# Minibinder variants against bacterial dTDP-4-dehydrorhamnose 3,5-epimerase

Target sequence: MKFHKTTLQDVVLIEMTPFGDNRGWFGRSFCMKEFAENNLEVSYPQHNTGYSKTKGTVRGMHFQVDPHYEVKVVRALQGAVHDIIVDMRPHSSTYLKWEGFDLSFENGRQLYVPRGFAHGYQTLVDDTQVSYLCSAMYVPDSNGGYRHDDPAFGLKWPLPVSEMSDKDKAWPDFVQPEKSGVKPSSMPVRF

Starting binder: SDDEPGGMPNDQRIFLSVQIIRQKYLQGKIQIAIKLTRRAMKIAESEENKAFLRELLREDVEDAQ

A model of the two together, with the target as the first chain:
Amino acid sequence: MKFHKTTLQDVVLIEMTPFGDNRGWFGRSFCMKEFAENNLEVSYPQHNTGYSKTKGTVRGMHFQVDPHYEVKVVRALQGAVHDIIVDMRPHSSTYLKWEGFDLSFENGRQLYVPRGFAHGYQTLVDDTQVSYLCSAMYVPDSNGGYRHDDPAFGLKWPLPVSEMSDKDKAWPDFVQPEKSGVKPSSMPVRF
Amino acid sequence: SDDEPGGMPNDQRIFLSVQIIRQKYLQGKIQIAIKLTRRAMKIAESEENKAFLRELLREDVEDAQ
């Protein structure tokens, strides 16, 4: 596998290096040793697959916090997505910056999403399947989100939204503490 | 950079926890907000973060009636 830096701190774009013959191809999608050599999380106790019927379906923006904050490794098993992540880490050099990535069956790309990133995607074709390796168990109470169109981030999506859950439509606005890296004690008590 | 792969500094962990606690509070999920605030207090290392979470927990409990 090949590991590429991105514009976002600690985010890694992973390129599969498949071997092909007349039957198709064979590629390594995960290797604990190669991840460890690149200082990436190696433990993924939960694997998930999502299916979206309709092109333009949006899922996100999601993240989990302690004790269940997580790394995700994301790839398309079928079809394609435009995957967007936002750096929510207040002391990061890329705090509140975002980047979009095309992940598809054809390109075999995977995205390493560090802890402290909000994650979402839009399907680029019908019948898209997305695989997740998760470093933590899913816990609904520890999950939060932001809307795909939250004005604080200025996200750019490639298509009109076709489908989106009521939950994803209803996330509250992000309230930025004043350019902080500022400690939580500077936040309004009542938000 | 953190000491462990995929790790995150304590102040950043607390900051992100407070973002979710805020959302639970705004959604009217006060008991979940209390639970998350107590979890964040167990993890917090700085006195500033501990003091903030202590006050937040007191207000969350009051709003739960």
């Amino acid at each position: 596998m090949k590991f590429h830096k991105t514009t976002l701190q600690d985010v890694v774009l992973i390129e599969m290096t498949p071997f092909g013959d007349n039957r198709g191809w064979f590629g390594r999608s995960f290797c604990m040793k190669e991840f460890a050599e690149n200082n990436l999380e190696v433990s993924y106790p939960q694997h998930n697959t999502g299916y979206s019927k309709t092109k333009g379906t949006v899922r996100g923006m999601h993240f989990q916090v302690d004790p269940h904050y997580e790394v995700k490794v994301v790839r398309a098993l079928q079809g394609a997505v435009h995957d967007i992540i936002v750096d929510m880490r207040p002391h990061s050099s890329t705090y509140l910056k975002w980047e979009g990535f095309d992940l598809s069956f054809e390109n075999g790309r995977q995205l390493y999403v560090p802890r402290g990133f909000a994650h979402g995607y839009q399907t680029l074709v019908d019948d898209t399947q997305v695989s997740y390796l998760c470093s933590a168990m899913y816990v609904p109470d520890s999950n939060g989100g932001y809307r795909h169109d939250d004005p604080a981030f200025g996200l750019k999506w490639p298509l009109p939204v076709s489908e989106m859950s009521d939950k994803d439509k209803a996330w509250p606005d992000f309230v930025q503490p004043e350019k902080s890296g500022v400690k939580p004690s500077s936040m309004p008590v009542r938000f | 950079s953190d000491d462990e792969p995929g790790g995150m500094p304590n102040d950043q962990r607390i900051f992100l926890s407070v973002q979710i606690i805020r959302q639970k509070y705004l959604q009217g999920k006060i008991q979940i907000a209390i639970k998350l605030t107590r979890r964040a207090m167990k993890i917090a290392e700085s006195e500033e973060n501990k003091a903030f979470l202590r006050e937040l927990l007191r207000e969350d409990v009051e709003d739960a009636q």

All structures and binding effects described here were computed, not measured.

## Helix 1 and its neighbours

The first variant paired I20Q with F52Q and had lower predicted affinity than the start, which remained the working design. Binder I20 had rested against target F63, V65, N143 and G144, and binder F52 against target P184. Glutamine may have weakened either nonpolar contact, but the variant could not be placed reliably.

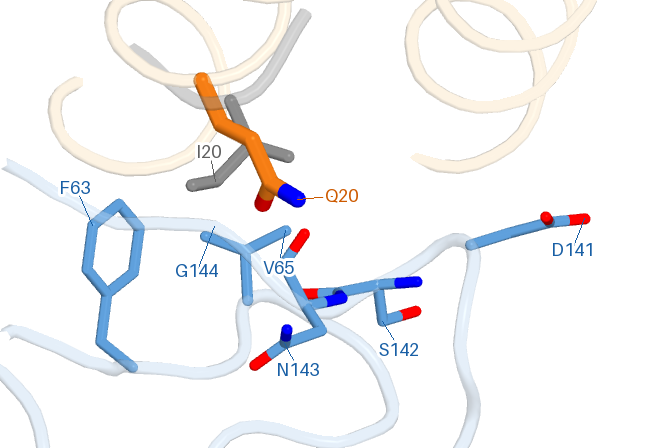
I20Q near target F63, V65, N143 and G144, with the old side chain gray, the new one orange and target residues blue. Throughout, dashed lines are the polar contacts of just the one model drawn; the discussion ignores those that don't recur across predictions.

With D11K and I20R, predicted affinity was far lower. Binder D11 had no steady target contact, whereas a long, charged arginine may have fitted poorly beside target V65. No dependable model emerged to confirm this.

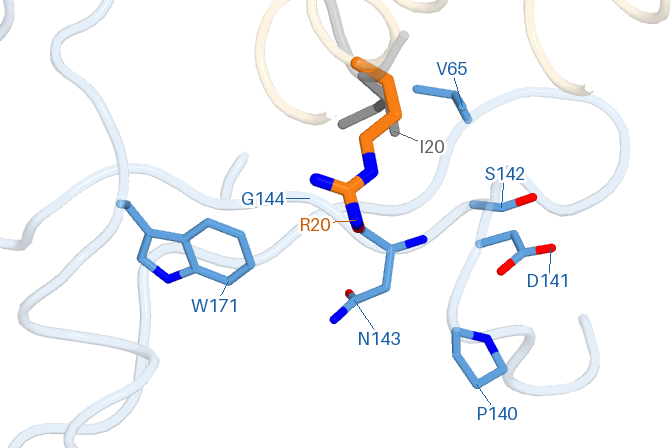
I20R beside target V65, D141 and N143.

Swapping in I14D and I32Y also lowered predicted affinity sharply. Binder I32, on helix 2, had touched target D141, while binder I14 had no regular partner on the target. The new binding mode was uncertain, though aspartate, a poor helix former, may have destabilized helix 1.

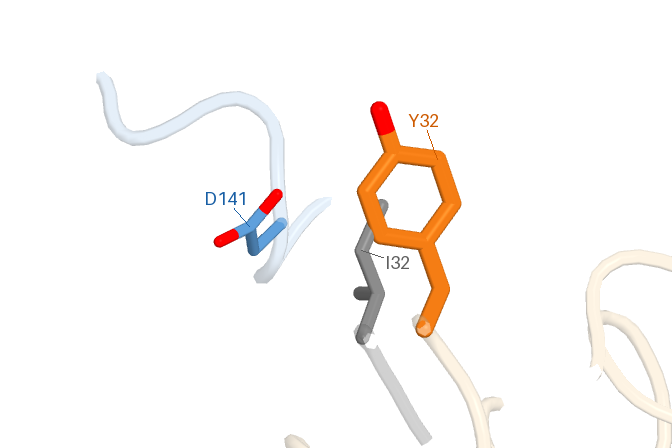
I32Y next to target D141.

R13H with K24Y gave lower predicted affinity. Binder R13 had formed a salt bridge with target D66 and leaned on Y69, while binder K24 had hydrogen-bonded to the target's N143 backbone. The variant's placement was unclear, but mostly neutral rings would probably replace these flexible, positive side chains poorly.

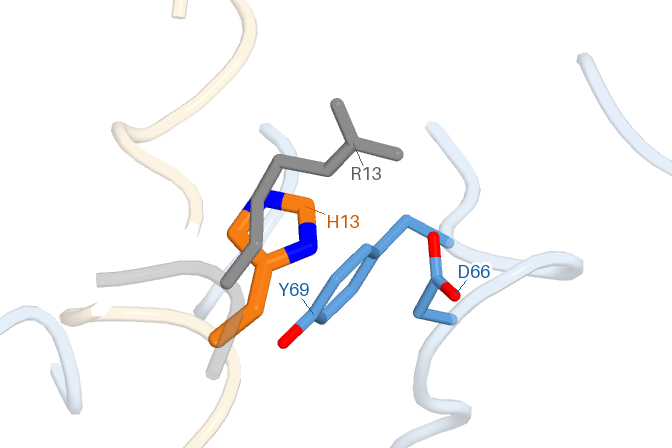
R13H with target D66 and Y69.

For L16F plus Q23A, predicted affinity was much lower. Binder L16 had sat against target M88 and G116, and binder Q23 had touched target P172 and hydrogen-bonded to the G145 backbone. Added bulk or a lost bond could have been responsible, but there was no trustworthy complex to inspect.

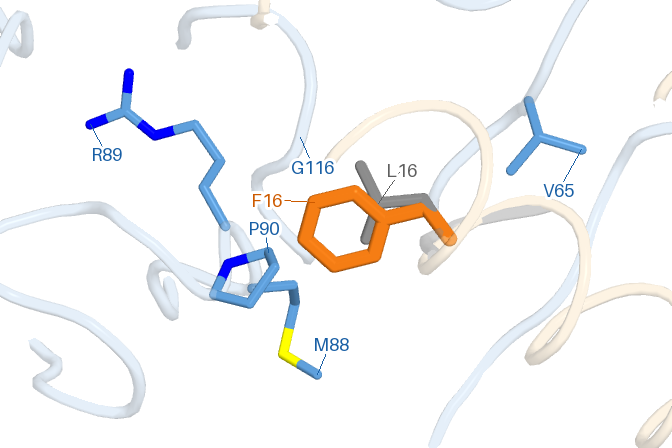
L16F laid onto the earlier design's pose, near target V65, M88 and G116.

## Around target M88, P90 and H91

Q12D and F15Y together made predicted affinity far higher, and this variant became the working design. Binder D12 kept glutamine's contacts with target P90 and H91, reached R89, and hydrogen-bonded to the backbone and side chain of H91. Binder Y15 stayed against target P90 and P177 and added a hydrogen bond to Y95, while binder Q19 gained one to target Y146. Either swap could have driven the improvement.

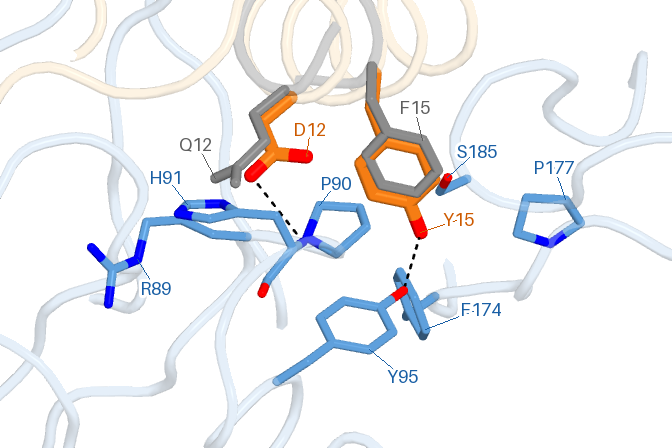
F15Y and Q12D among target R89, P90, H91, Y95 and P177.

D12Y combined with F52Y left predicted affinity far below that of the new working design. Binder Y12 retained the bond to the target's H91 backbone but lost the one to its side chain, suggesting that a compact carboxylate suited this loop better. Binder Y52 settled against target P184, and binder I20 lost touch with target N143.

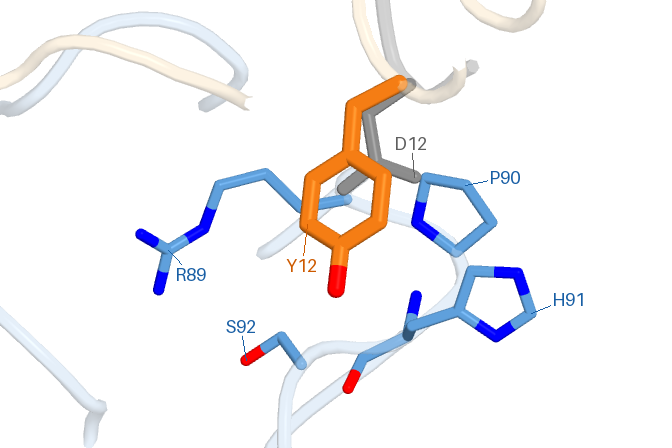
D12Y by target R89, P90 and H91.

Predicted affinity was lower with L16I and Y25W. Binder residue 16 kept target M88 but traded G116 for F63, and the ring at binder position 25 moved from target F191 to R190. Isoleucine branches close to the backbone and may have fitted less well, although neither swap was tested alone.

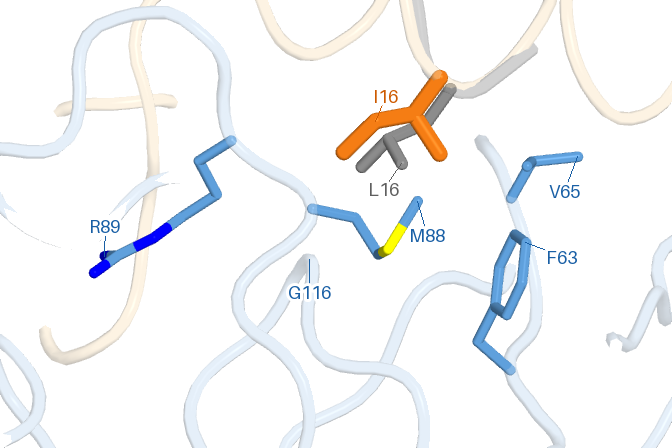
L16I amid target F63, M88 and G116.

The pairing of Y15F and D60L gave higher predicted affinity, and both swaps were carried forward. The restored binder F15 gave up the hydrogen bond to target Y95 but still touched P90, Y95 and P177, now joined by F174. The hydroxyl thus seemed dispensable in this largely nonpolar patch. Binder L16 also gained target F63. Binder L60 made no lasting target contact, but an indirect contribution remained possible.

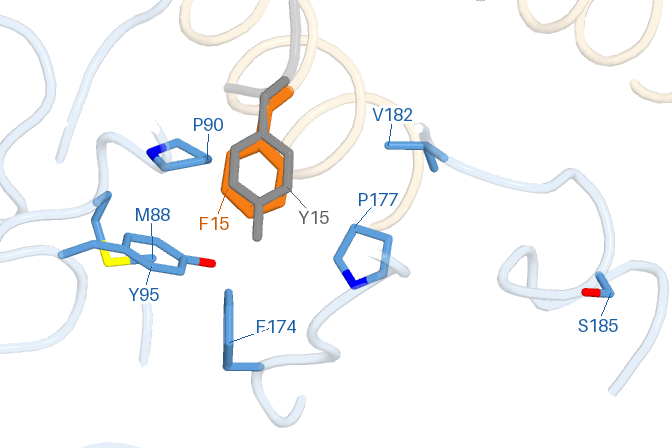
Y15F surrounded by target P90, Y95, F174 and P177.

R13Q and L16F resulted in far lower predicted affinity. Binder Q13 stayed against target Y69 and gained a backbone hydrogen bond to it, but the salt bridge with target D66 was gone. Binder F16 added target V65 and Y69 to leucine's contacts. The lost charge pair, crowding by the ring, or both may have outweighed those additions.

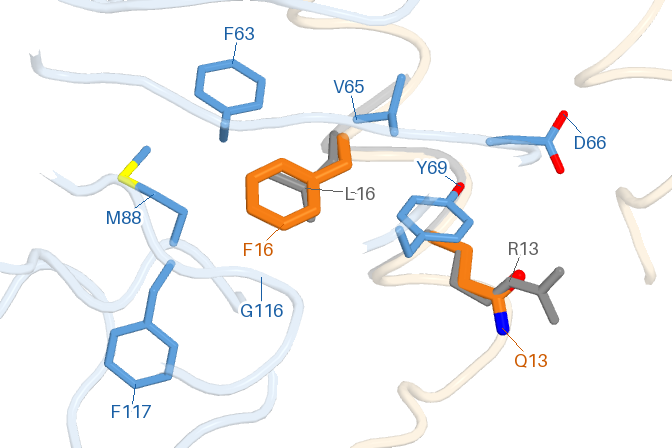
L16F and R13Q facing target F63, V65, D66, Y69 and M88.

## Target V65, the D141 loop and the P172 loop

Predicted affinity was higher after I20A and L36N, and both entered the working design. Binder I20 had spanned target F63, Q64, V65, N143 and G144, whereas alanine touched only V65. Binder L36 had merely grazed target D141 and S142, but asparagine hydrogen-bonded to the D141 backbone. Nearby, binder Q23 gained target W171, and binder K24 lost its bond to the target's N143 backbone. Less bulk and a new polar partner may together have let this loop sit more comfortably.

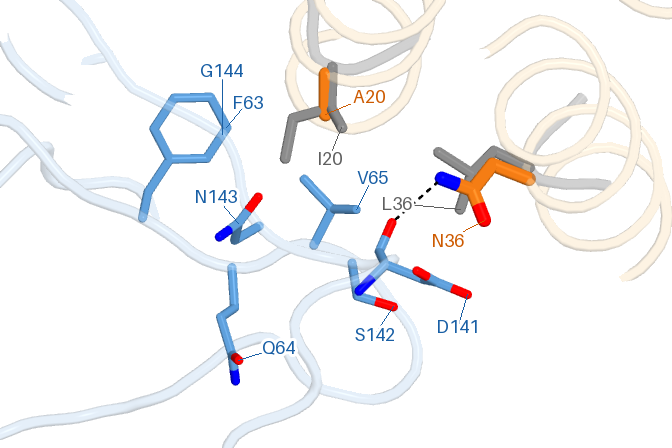
I20A and L36N alongside target V65, D141, S142 and N143.

A variant carrying V18A and R22E showed much lower predicted affinity. Binder V18 had only brushed target M187, while binder R22 had hydrogen-bonded to the target's D173 backbone and lain against V175. Glutamate cannot donate such a bond and might have been repelled by target D173, though modelling gave no convincing arrangement.

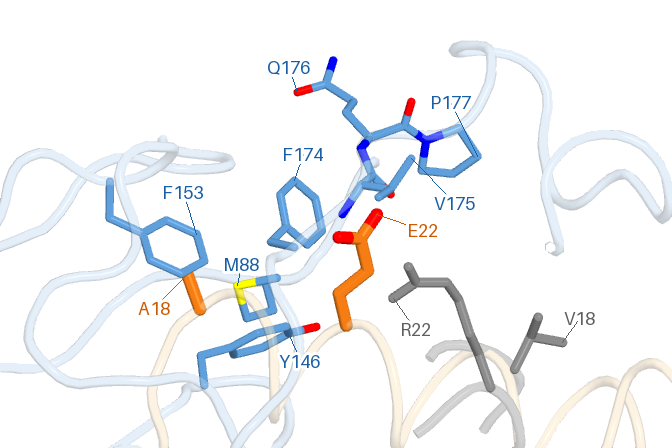
R22E and V18A laid onto the earlier design's pose, near target Y146, F174, V175 and P177.

## The target's C-terminal tail and the loops along helix 1

Q23N with E59V left predicted affinity essentially unchanged, and neither was kept. The shorter amide of binder N23 preserved the bond to the target's G145 backbone and the contact with W171, but lost P172. On helix 3, binder V59 lay against target V189 and R190, where glutamate had scarcely reached V189. These changes may have been minor or cancelled out.

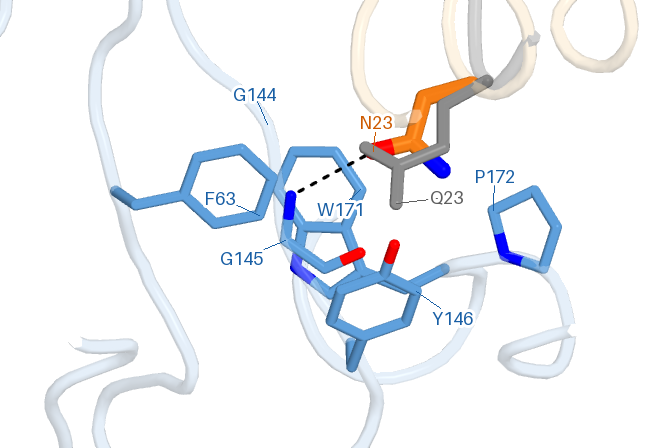
Q23N near target G145, W171 and P172.

Introducing D12A and K24N lowered predicted affinity. Binder A12 touched only target P90, forfeiting the hydrogen bonds to H91. In the working design, binder K24 had contacted target D141 and bonded to N143 and the P140 backbone. Asparagine made no steady contact there, probably because it was too short. Either loss could have mattered.

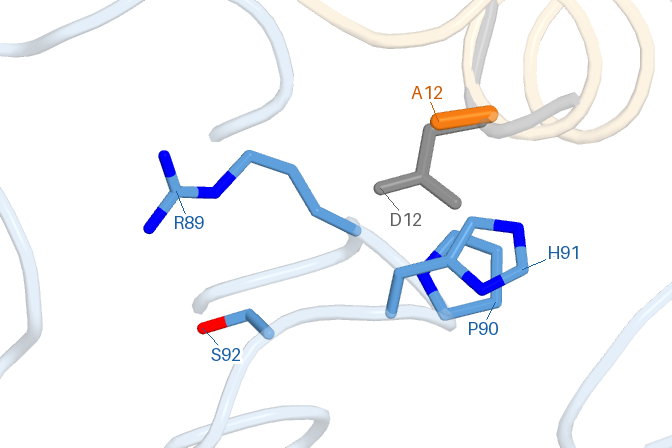
D12A opposite target R89, P90 and H91.

With E55F and E59Q, predicted affinity stayed about the same, so the working design was retained. Binder F55 reached target V189, where glutamate had made no steady contact, while binder Q59 only skimmed target V189 and R190. Elsewhere, binder M8 lost target Y69. Extra contact with the tail again appeared to offer little.

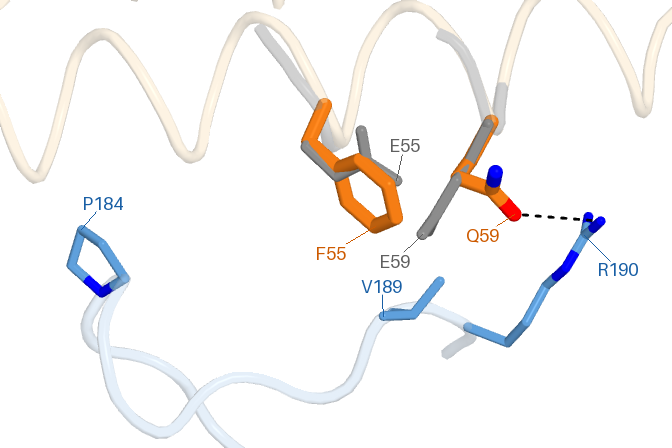
E59Q and E55F by target P184, V189 and R190.

## The whole interface

The best design carried Q12D, I20A, L36N and D60L, and its predicted affinity was far higher than that of the start.

Final binder: SDDEPGGMPNDDRIFLSVQAIRQKYLQGKIQIAIKNTRRAMKIAESEENKAFLRELLRELVEDAQ

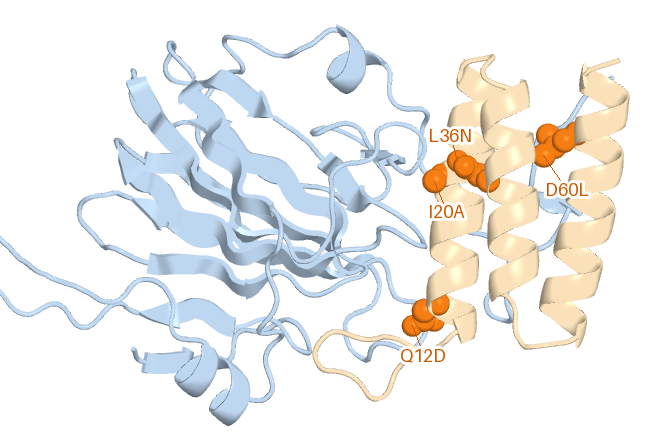
The final complex, with the target pale blue, the binder pale orange and side chains that differ from the start as orange spheres.

The predictions favored an interface carried by binder helix 1, although paired swaps left each individual preference an inference. Its nonpolar contacts worked best with phenylalanine at 15 against target P90, Y95 and F174, leucine at 16 against target M88, and alanine at 20, accompanied by asparagine at 36 on helix 2 bonding to the target's D141 backbone.

Around these, the predictions favored aspartate at 12 for target H91, arginine at 13 for target D66, arginine at 22 for the target's D173 backbone, an amide at 23 for its G145 backbone, and lysine at 24 for its P140 and N143. They disfavored variants that replaced those charged residues or put phenylalanine or isoleucine at 16, glutamine or arginine at 20, or aspartate at 14 with tyrosine at 32. Additional nonpolar contact between helix 3 and target V189 brought no predicted gain.